The target is an HTH marR-type domain-containing protein from Actinomycetes.

Target sequence: MSHPRKNLDTLIHSPVRFSLMAALQNLEDVDFRFLAELLEVSDSTLSQSLTALSDAGLITIRKEPAGRRVRTWVGLTTEGKDAFARHLATLRAILDAGQETTPSAEPPERTTP

Starting antibody Fv, with heavy and light chains each numbered sequentially: VH: QVQLQESGPGLVKPSETLSLTCTVSGFSISIPVWHWVRQAPGKGLEWLGVILQNGRPVYNTPFTSRLTISVDTSKNQFSLKLSSVTAADTAVYYCARNKNGYLDHWGQGTLVTVSS VL: EIVLTQSPDFQSVTPKEKVTITCRASQSVDDDVHWYQQKPDQSPKLLIKHTSTLESGIPSRFSGSGSGTDFTLTINSLEAEDAATYYCQQSDPFLITFGQGTKLEIK

Modelled complex:
């Protein structure tokens, strides 16, 4: 069995893209400007991250008029939600593998077989 | 389901510090942004400030010298302290969640009276 | 500093009539205006977000319109339960301001 880290989603596993996916999981449809301010990233960095995730089918991008400008809405696709959930499960598996070497304060339970 | 509940003393003496806590349930406080808004009796809504997910506050200009907003992620709470209060600070105080610029969930509000 | 001015401050209206409340911004706010209803002794309740989008669970008799500096909340067939104070709010995106409020009374 391979080490669980080999199952990490390399597209999601970056500081900006991970934070972006986490925000979209909890906020649903999010406005581009709101998201850039929330994540403290430049418009160009956010746009590049959104393009990468959209090209992979993990997010939707929807544009609509907002006065003299265009408002950009971003949300997770079903595939994006599933991919993020799998990535979190992989992180949990990595943590659990490390925790099995941590000493327990309680004696091991004695069982036969 | 997101729920917000304000708590704290209902009576504060002039010149002292008003201190309130908003307890959030059904949602992690570490993710979106959270506001304090107040309403003096018979008056309109007044925005006080916001705390962002990284613990950075932003205050409405008139309050920058007196207002502190903080977060305790271990308790899923955020708090307001307003120093040097006067009768003008008597109001119902609300906490609220910001989503995309609008406040979609509000606490029930708590009346704080500033009186000797 | 963006100031939102609502009109009227107060209106007494008959059920089933159409009601129009306006909100004027001191400078352009694009479509970043939201509307709230507050009944006596209750917290504000979101009605309309981003000028014209109805919040889930809000009756279709409520609608919003406008852009830039001039915004309108419309109630197309007033119900008795709509007696309340209404506020507009702008956002940028964490900095917010409220209008002074419009109180509607029935009759």
């Amino acid at each position: 069995m391979s080490h669980p880290r080999k199952n990490l989603d390399t597209l999601i596993h970056s500081p900006v893209r991970f934070s972006l996916m986490a925000a979209l999981q909890n906020l649903e449809d999010v406005d581009f400007r709101f998201l850039a301010e929330l994540l403290e990233v430049s418009d160009s960095t956010l746009s590049q991250s959104l393009t990468a995730l959209s090209d992979a089918g993990l997010i939707t991008i929807r544009k609509e008029p907002a006065g003299r400008r265009v408002r950009t809405w971003v949300g997770l696709t079903t595939e994006g939600k599933d991919a993020f959930a799998r990535h979190l499960a992989t992180l949990r598996a990595i943590l659990d593998a490390g925790q099995e070497t941590t000493p327990s304060a309680e004696p091991p339970e004695r069982t036969t077989p | 389901q997101v729920q917000l509940q304000e708590s704290g003393p209902g009576l504060v003496k002039p010149s002292e510090t008003l201190s309130l806590t908003c307890t959030v349930s059904g949602f992690s406080i570490s993710i979106p942004v959270w506001h304090w808004v107040r309403q003096a009796p018979g008056k309109g809504l007044e925005w006080l400030g916001v705390i962002l997910q990284n613990g950075r506050p932003v205050y409405n200009t008139p309050f920058t010298s007196r207002l502190t907003i903080s977060v305790d992620t271990s308790k899923n709470q955020f708090s307001l302290k307003l120093s040097s209060v006067t009768a003008a600070d008597t109001a119902v105080y609300y906490c609220a969640r910001n989503k995309n610029g609008y406040l979609d969930h509000w606490g029930q509000g708590t009346l704080v009276t500033v009186s000797s | 500093e963006i100031v939102l001015t609502q009109s009227p401050d107060f209106q007494s209206v008959t059920p089933k009539e159409k009601v129009t409340i306006t909100c004027r911004a001191s400078q352009s706010v694009d479509d970043d205006v939201h509307w709230y209803q507050q009944k006596p002794d209750q917290s504000p309740k979101l009605l309309i977000k981003h000028t014209s989008t109805l919040e889930s669970g809000i009756p279709s008799r409520f609608s919003g319109s406008g852009s830039g500096t001039d915004f309108t909340l419309t109630i197309n067939s007033l119900e008795a339960e709509d007696a309340a104070t209404y506020y507009c709010q702008q956002s940028d995106p964490f900095l917010i301001t409220f209008g002074q409020g419009t109180k509607l009374e029935i009759k």

Every structure and binding outcome here comes from computation, with nothing measured in the lab.

## Candidate 1: heavy 99

The first swap is K to L at heavy position 99, in CDR-H3, where the lysine forms a salt bridge with target E28. Set against the starting design, this candidate is predicted to bind tighter, and the swap is kept.

The leucine rests against target L27, as heavy F27 now does, while light D30 stops packing against target R69. Covering a nonpolar patch is probably worth more here than the salt bridge.

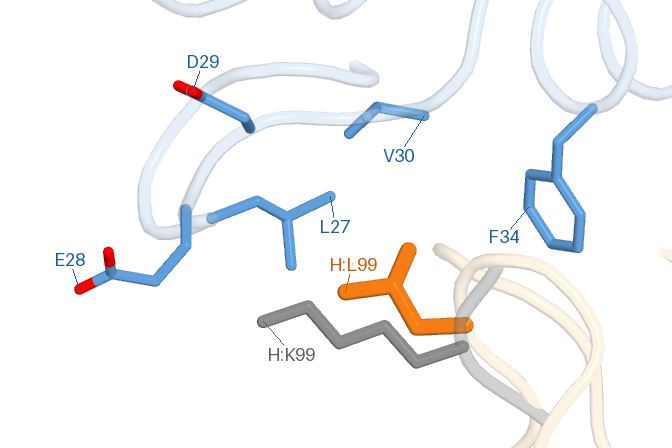
K to L at heavy 99 near target L27, E28 and F34, with the old side chain gray, the new one orange and target residues blue. Throughout, dashed lines are the polar contacts of just the one model drawn; a bond that most other predictions lack is treated as absent in the text.

## Candidate 2: light 32

Next comes D to I at light position 32, a CDR-L1 aspartate that pairs with target R69 and R71. In the prediction, this looks like a far worse binder than the best design so far.

No reliable bound arrangement emerges, so the new contacts are unknown. A likely problem is that isoleucine offers the arginines no countercharge.

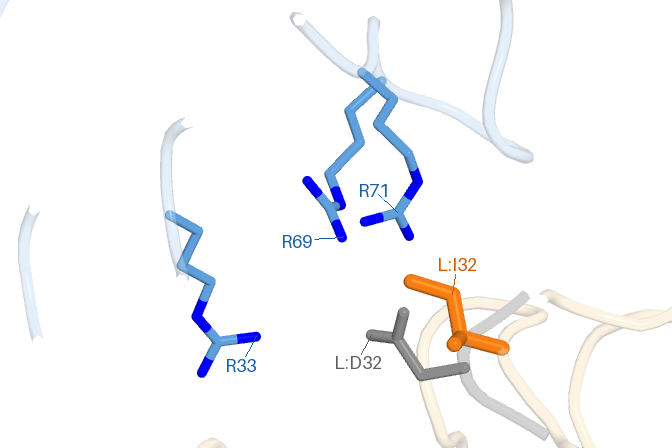
D to I at light 32, overlaid on the earlier design's pose, with target R33, R69 and R71.

## Candidate 3: heavy 56 and 100

This candidate combines R to H at heavy position 56 with N to M at heavy position 100. The arginine, in CDR-H2, has no consistent target partner. The asparagine, in CDR-H3, hydrogen-bonds to the backbone of target D29 and D31 and lies against target V30 and W73. With both swaps, the binder is expected to hold the target far less firmly.

Its placement becomes uncertain. Methionine cannot reproduce the amide's hydrogen bonds, which may explain the loss, but the swaps' effects cannot be separated.

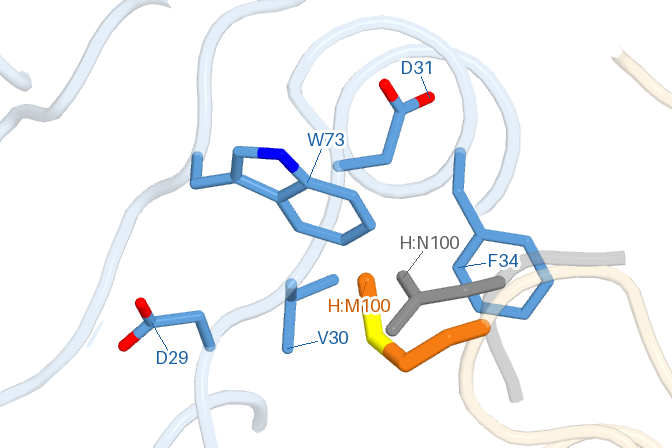
N to M at heavy 100, overlaid on the earlier design's pose, with target D29, V30, D31 and W73.

## Candidate 4: heavy 53 and light 93

Here Q to L at heavy position 53 accompanies P to K at light position 93. The CDR-H2 glutamine touches target L38, and the CDR-L3 proline touches target F34 and E37. Predicted binding improves over the best design so far, and both swaps carry forward.

The leucine stays against target L38, plausibly a better nonpolar match, while the lysine keeps only target E37. Heavy L99 now reaches target F34, light D30 replaces light D92 as a partner of target R33, and heavy N54 loses its hydrogen bond to target E40. This candidate alone cannot show which swap helps.

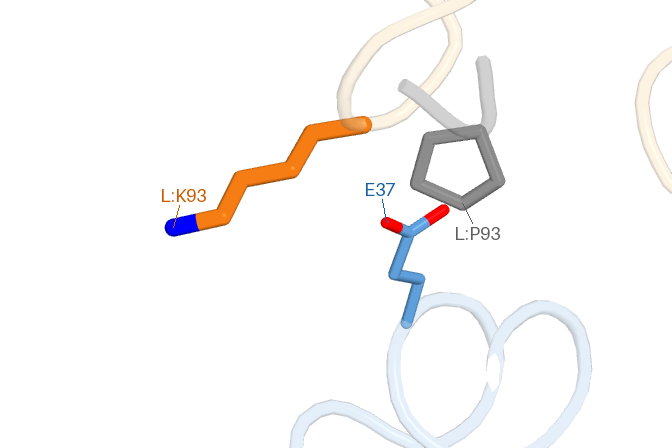
P to K at light 93 beside target E37, with the old binder overlaid on the new pose.

## Candidate 5: heavy 99

Swapping L to K at heavy position 99 restores the starting residue, replacing a leucine that touches target L27 and F34. Compared with the best design so far, modelled binding is weaker.

The lysine only grazes target E28, D29 and F34, and heavy F27 loses target L27. As in the first candidate, this spot appears to prefer a nonpolar side chain.

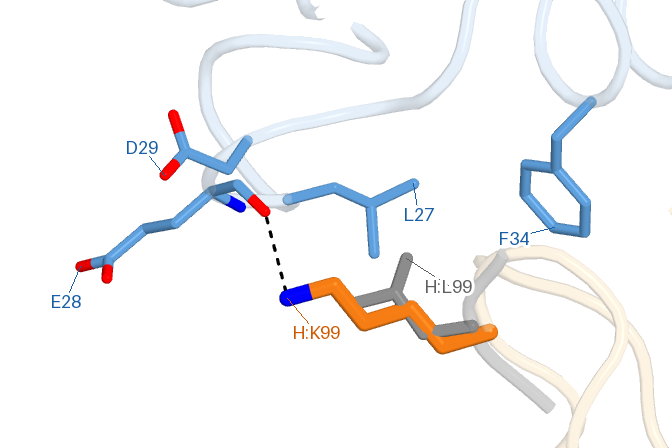
L to K at heavy 99, with target L27, E28, D29 and F34.

## Candidate 6: light 93

Another reversal, K to P at light position 93, removes the lysine lying against target E37. The computed result looks neither better nor worse than the best design so far, so the lysine stays.

Proline regains target F34, and the earlier polar contacts of heavy N54 and light D92 return. Since undoing this swap makes little difference, the gain in candidate 4 probably comes from heavy L53.

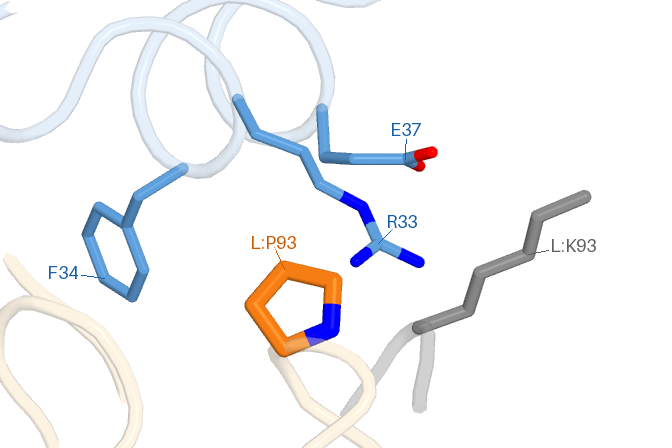
K to P at light 93 near target R33, F34 and E37, with the old binder overlaid on the new pose.

## Candidate 7: heavy 32

In CDR-H1, P to Y at heavy position 32 replaces a proline that just brushes target F34. With tyrosine, the binder is predicted to grip the target less firmly.

The tyrosine hydrogen-bonds to the backbone of target A23 and touches target L27, so the contacts don't explain the decline. Perhaps proline's rigid ring helps shape the loop.

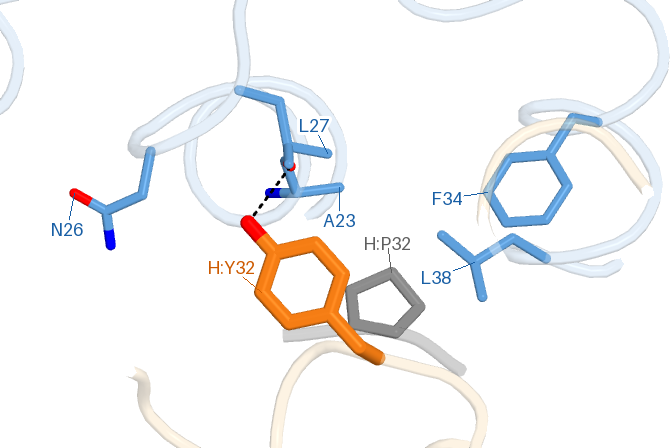
P to Y at heavy 32, with target A23, L27 and F34.

## Candidate 8: heavy 100 and light 32

This pair is N to V at heavy position 100 and D to S at light position 32. The asparagine bonds to the backbone of target D29 and D31, and the aspartate at this stage pairs with target R33 and R71. Predicted binding falls far below that of the best design so far.

The complex has no dependable pose. Valine's side chain cannot hydrogen-bond and serine lacks a charge, so either swap or both could be responsible.

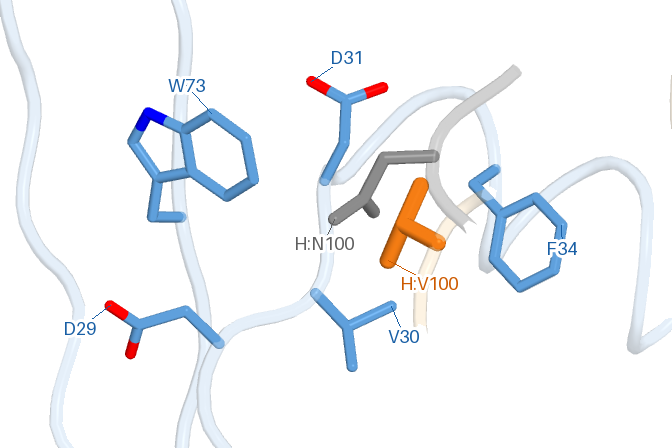
N to V at heavy 100, with target D29, V30, D31 and W73.

## Candidate 9: light 30

The swap is D to L at light position 30, a CDR-L1 aspartate that forms salt bridges with target R33 and R69. This candidate and the best design so far are predicted to bind about equally, and the aspartate stays.

Leucine still leans on target R69. Light S91 and D92 pick up target R33, and light K93 gains a backbone hydrogen bond with target E37, which may offset the lost charge.

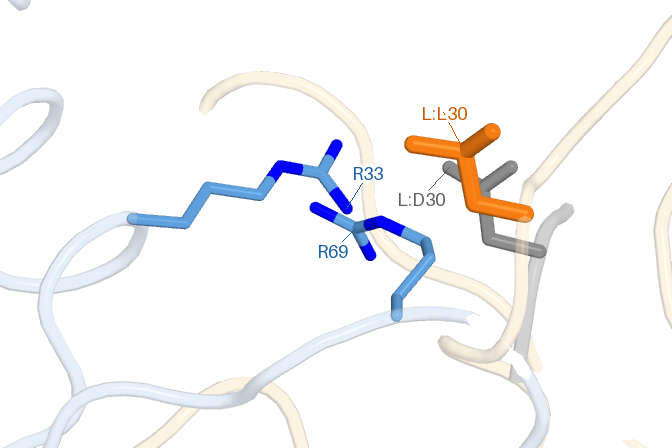
D to L at light 30, with target R33 and R69.

## Candidate 10: heavy 101

In CDR-H3, G to M at heavy position 101 adds a side chain where glycine scarcely reaches target F34. As modelled, it looks about as good a binder as the best design so far, and is not kept.

Methionine contacts target R33, F34 and E37, but light D30 and D31 lose their salt bridges to target R33 and R71, respectively. The gains and losses may cancel.

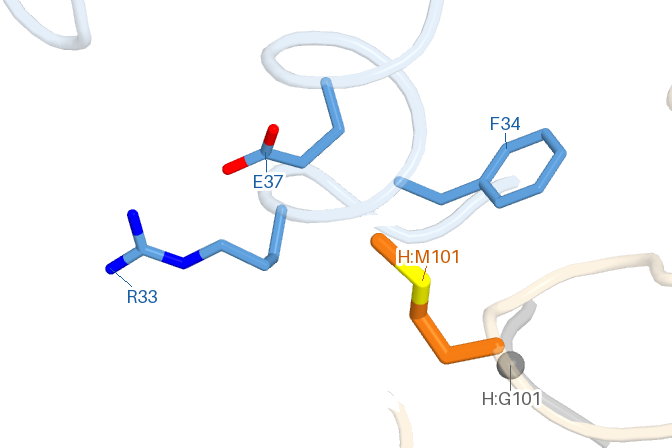
G to M at heavy 101, with target R33, F34 and E37.

## Candidate 11: light 30

Now D to Y at light position 30 replaces the aspartate paired with target R33 and R69. With tyrosine, the binder is expected to hold on about as firmly, and the best design so far is unchanged.

The ring lies against target R69, and light K93 again gains a backbone hydrogen bond with target E37. A charge seems optional at this position.

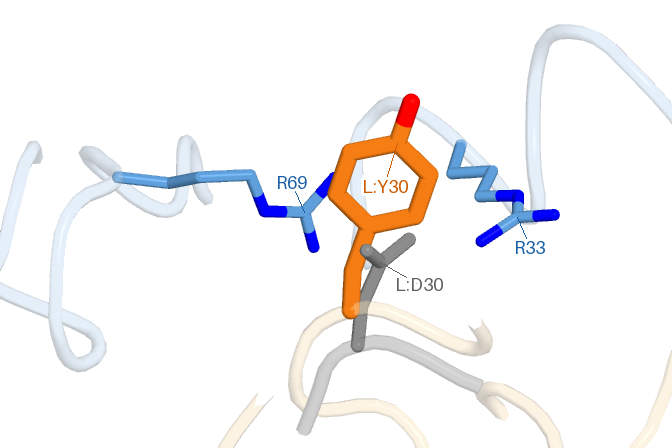
D to Y at light 30, with target R33 and R69.

## Candidate 12: heavy 31

In CDR-H1, I to W at heavy position 31 enlarges a residue touching target N26 and L27. Computed binding improves, making this the best design so far.

Tryptophan keeps target N26 and trades target L27 for A22, A23 and L38. Its broad ring probably helps by covering more of this helical surface, where small alanines leave room for bulk.

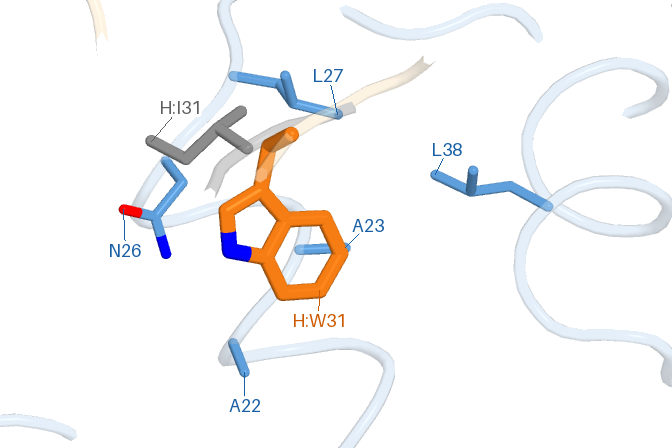
I to W at heavy 31, with target A22, A23, N26, L27 and L38.

## Candidate 13: light 94

Swapping F to K at light position 94 replaces a CDR-L3 ring nestled against target F34, E37 and L38. Against the best design so far, the candidate is predicted to bind far more weakly.

Lysine only skims target E37, despite their opposite charges, and heavy P32 loses its contacts with target F34 and L38. The phenylalanine likely supports a hydrophobic cluster involving both antibody chains.

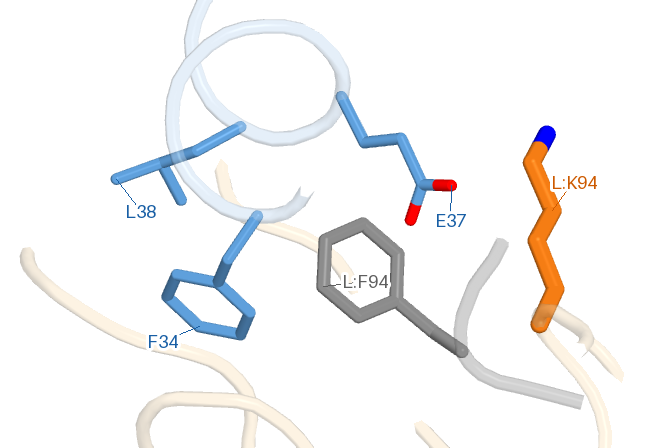
F to K at light 94, with target F34, E37 and L38.

## Candidate 14: heavy 99 and light 31

Here L to E at heavy position 99 joins D to G at light position 31. The leucine touches target L27 and F34, and the CDR-L1 aspartate pairs with target R71. The modelled candidate looks like a much poorer binder than the best design so far.

Glutamate hardly meets target E28 and F34, glycine just brushes target R69, and heavy F27 and P32 lose packing. An acid beside a nonpolar patch and another acid is plausibly costly, though the missing salt bridge may also matter.

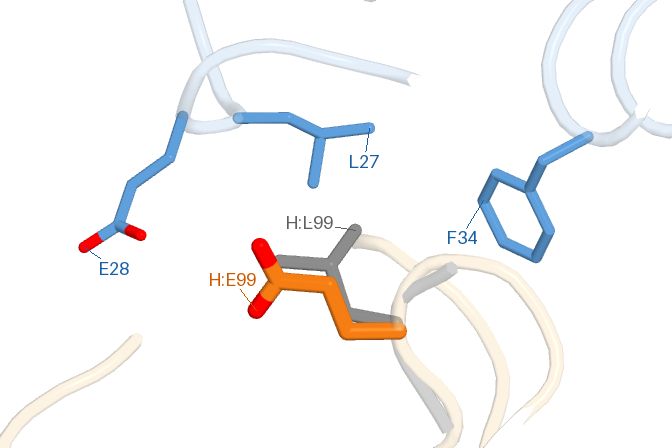
L to E at heavy 99, with target L27, E28 and F34.

## Candidate 15: heavy 99 and 100

This candidate pairs L to E at heavy position 99 with N to Q at heavy position 100. The leucine sits against target L27 and F34, while the asparagine bonds to the backbone of target D29 and D31 and touches target W73. With these swaps, the predicted hold on the target is far looser.

Glutamine preserves the backbone bonds, but packs against target V30 instead of D31 and W73. Glutamate finds no lasting partner, and heavy F27 loses target L27. That points toward the glutamate, although neither swap is tested alone.

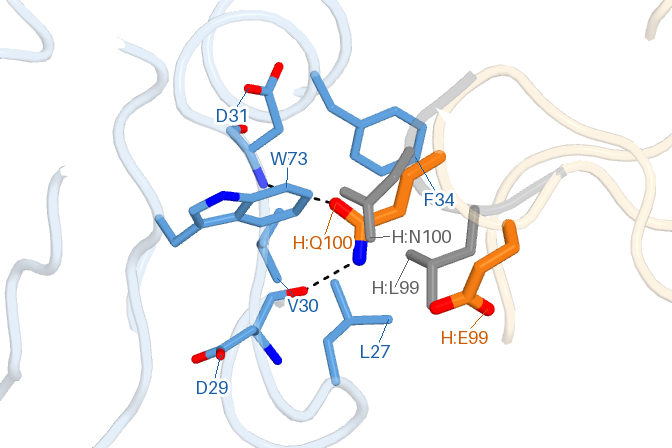
L to E at heavy 99 and N to Q at heavy 100, with target L27, D29, V30, D31, F34 and W73.

## What this target wants

The best design overall is candidate 12, which differs from the start in carrying heavy W31, L53 and L99 and light K93. It is predicted to bind far better than the start, with moderate confidence in the modelled interface.

Final sequences: VH: QVQLQESGPGLVKPSETLSLTCTVSGFSISWPVWHWVRQAPGKGLEWLGVILLNGRPVYNTPFTSRLTISVDTSKNQFSLKLSSVTAADTAVYYCARNLNGYLDHWGQGTLVTVSS VL: EIVLTQSPDFQSVTPKEKVTITCRASQSVDDDVHWYQQKPDQSPKLLIKHTSTLESGIPSRFSGSGSGTDFTLTINSLEAEDAATYYCQQSDKFLITFGQGTKLEIK

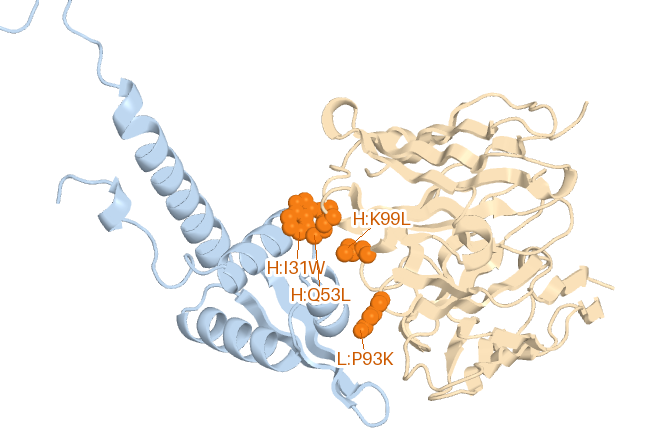
The final complex, with the target pale blue, the binder pale orange and side chains that differ from the start as orange spheres.

The predictions favor nonpolar cover over target A22, A23, L27, F34 and L38. That means tryptophan at heavy 31, leucine at heavy 99 and probably heavy 53, proline at heavy 32, and phenylalanine at light 94.

Beside that patch, they favor aspartate at light 32, facing the target's arginines. Asparagine at heavy 100 also seems worth keeping for its bonds to the target backbone, as does aspartate at light 31 for its salt bridge, though both are changed only alongside other swaps. Light 30, light 93 and heavy 101 tolerate the alternatives tried.

The predictions argue against a charge at heavy 99 or light 94, tyrosine at heavy 32, and removing the acid at light 32.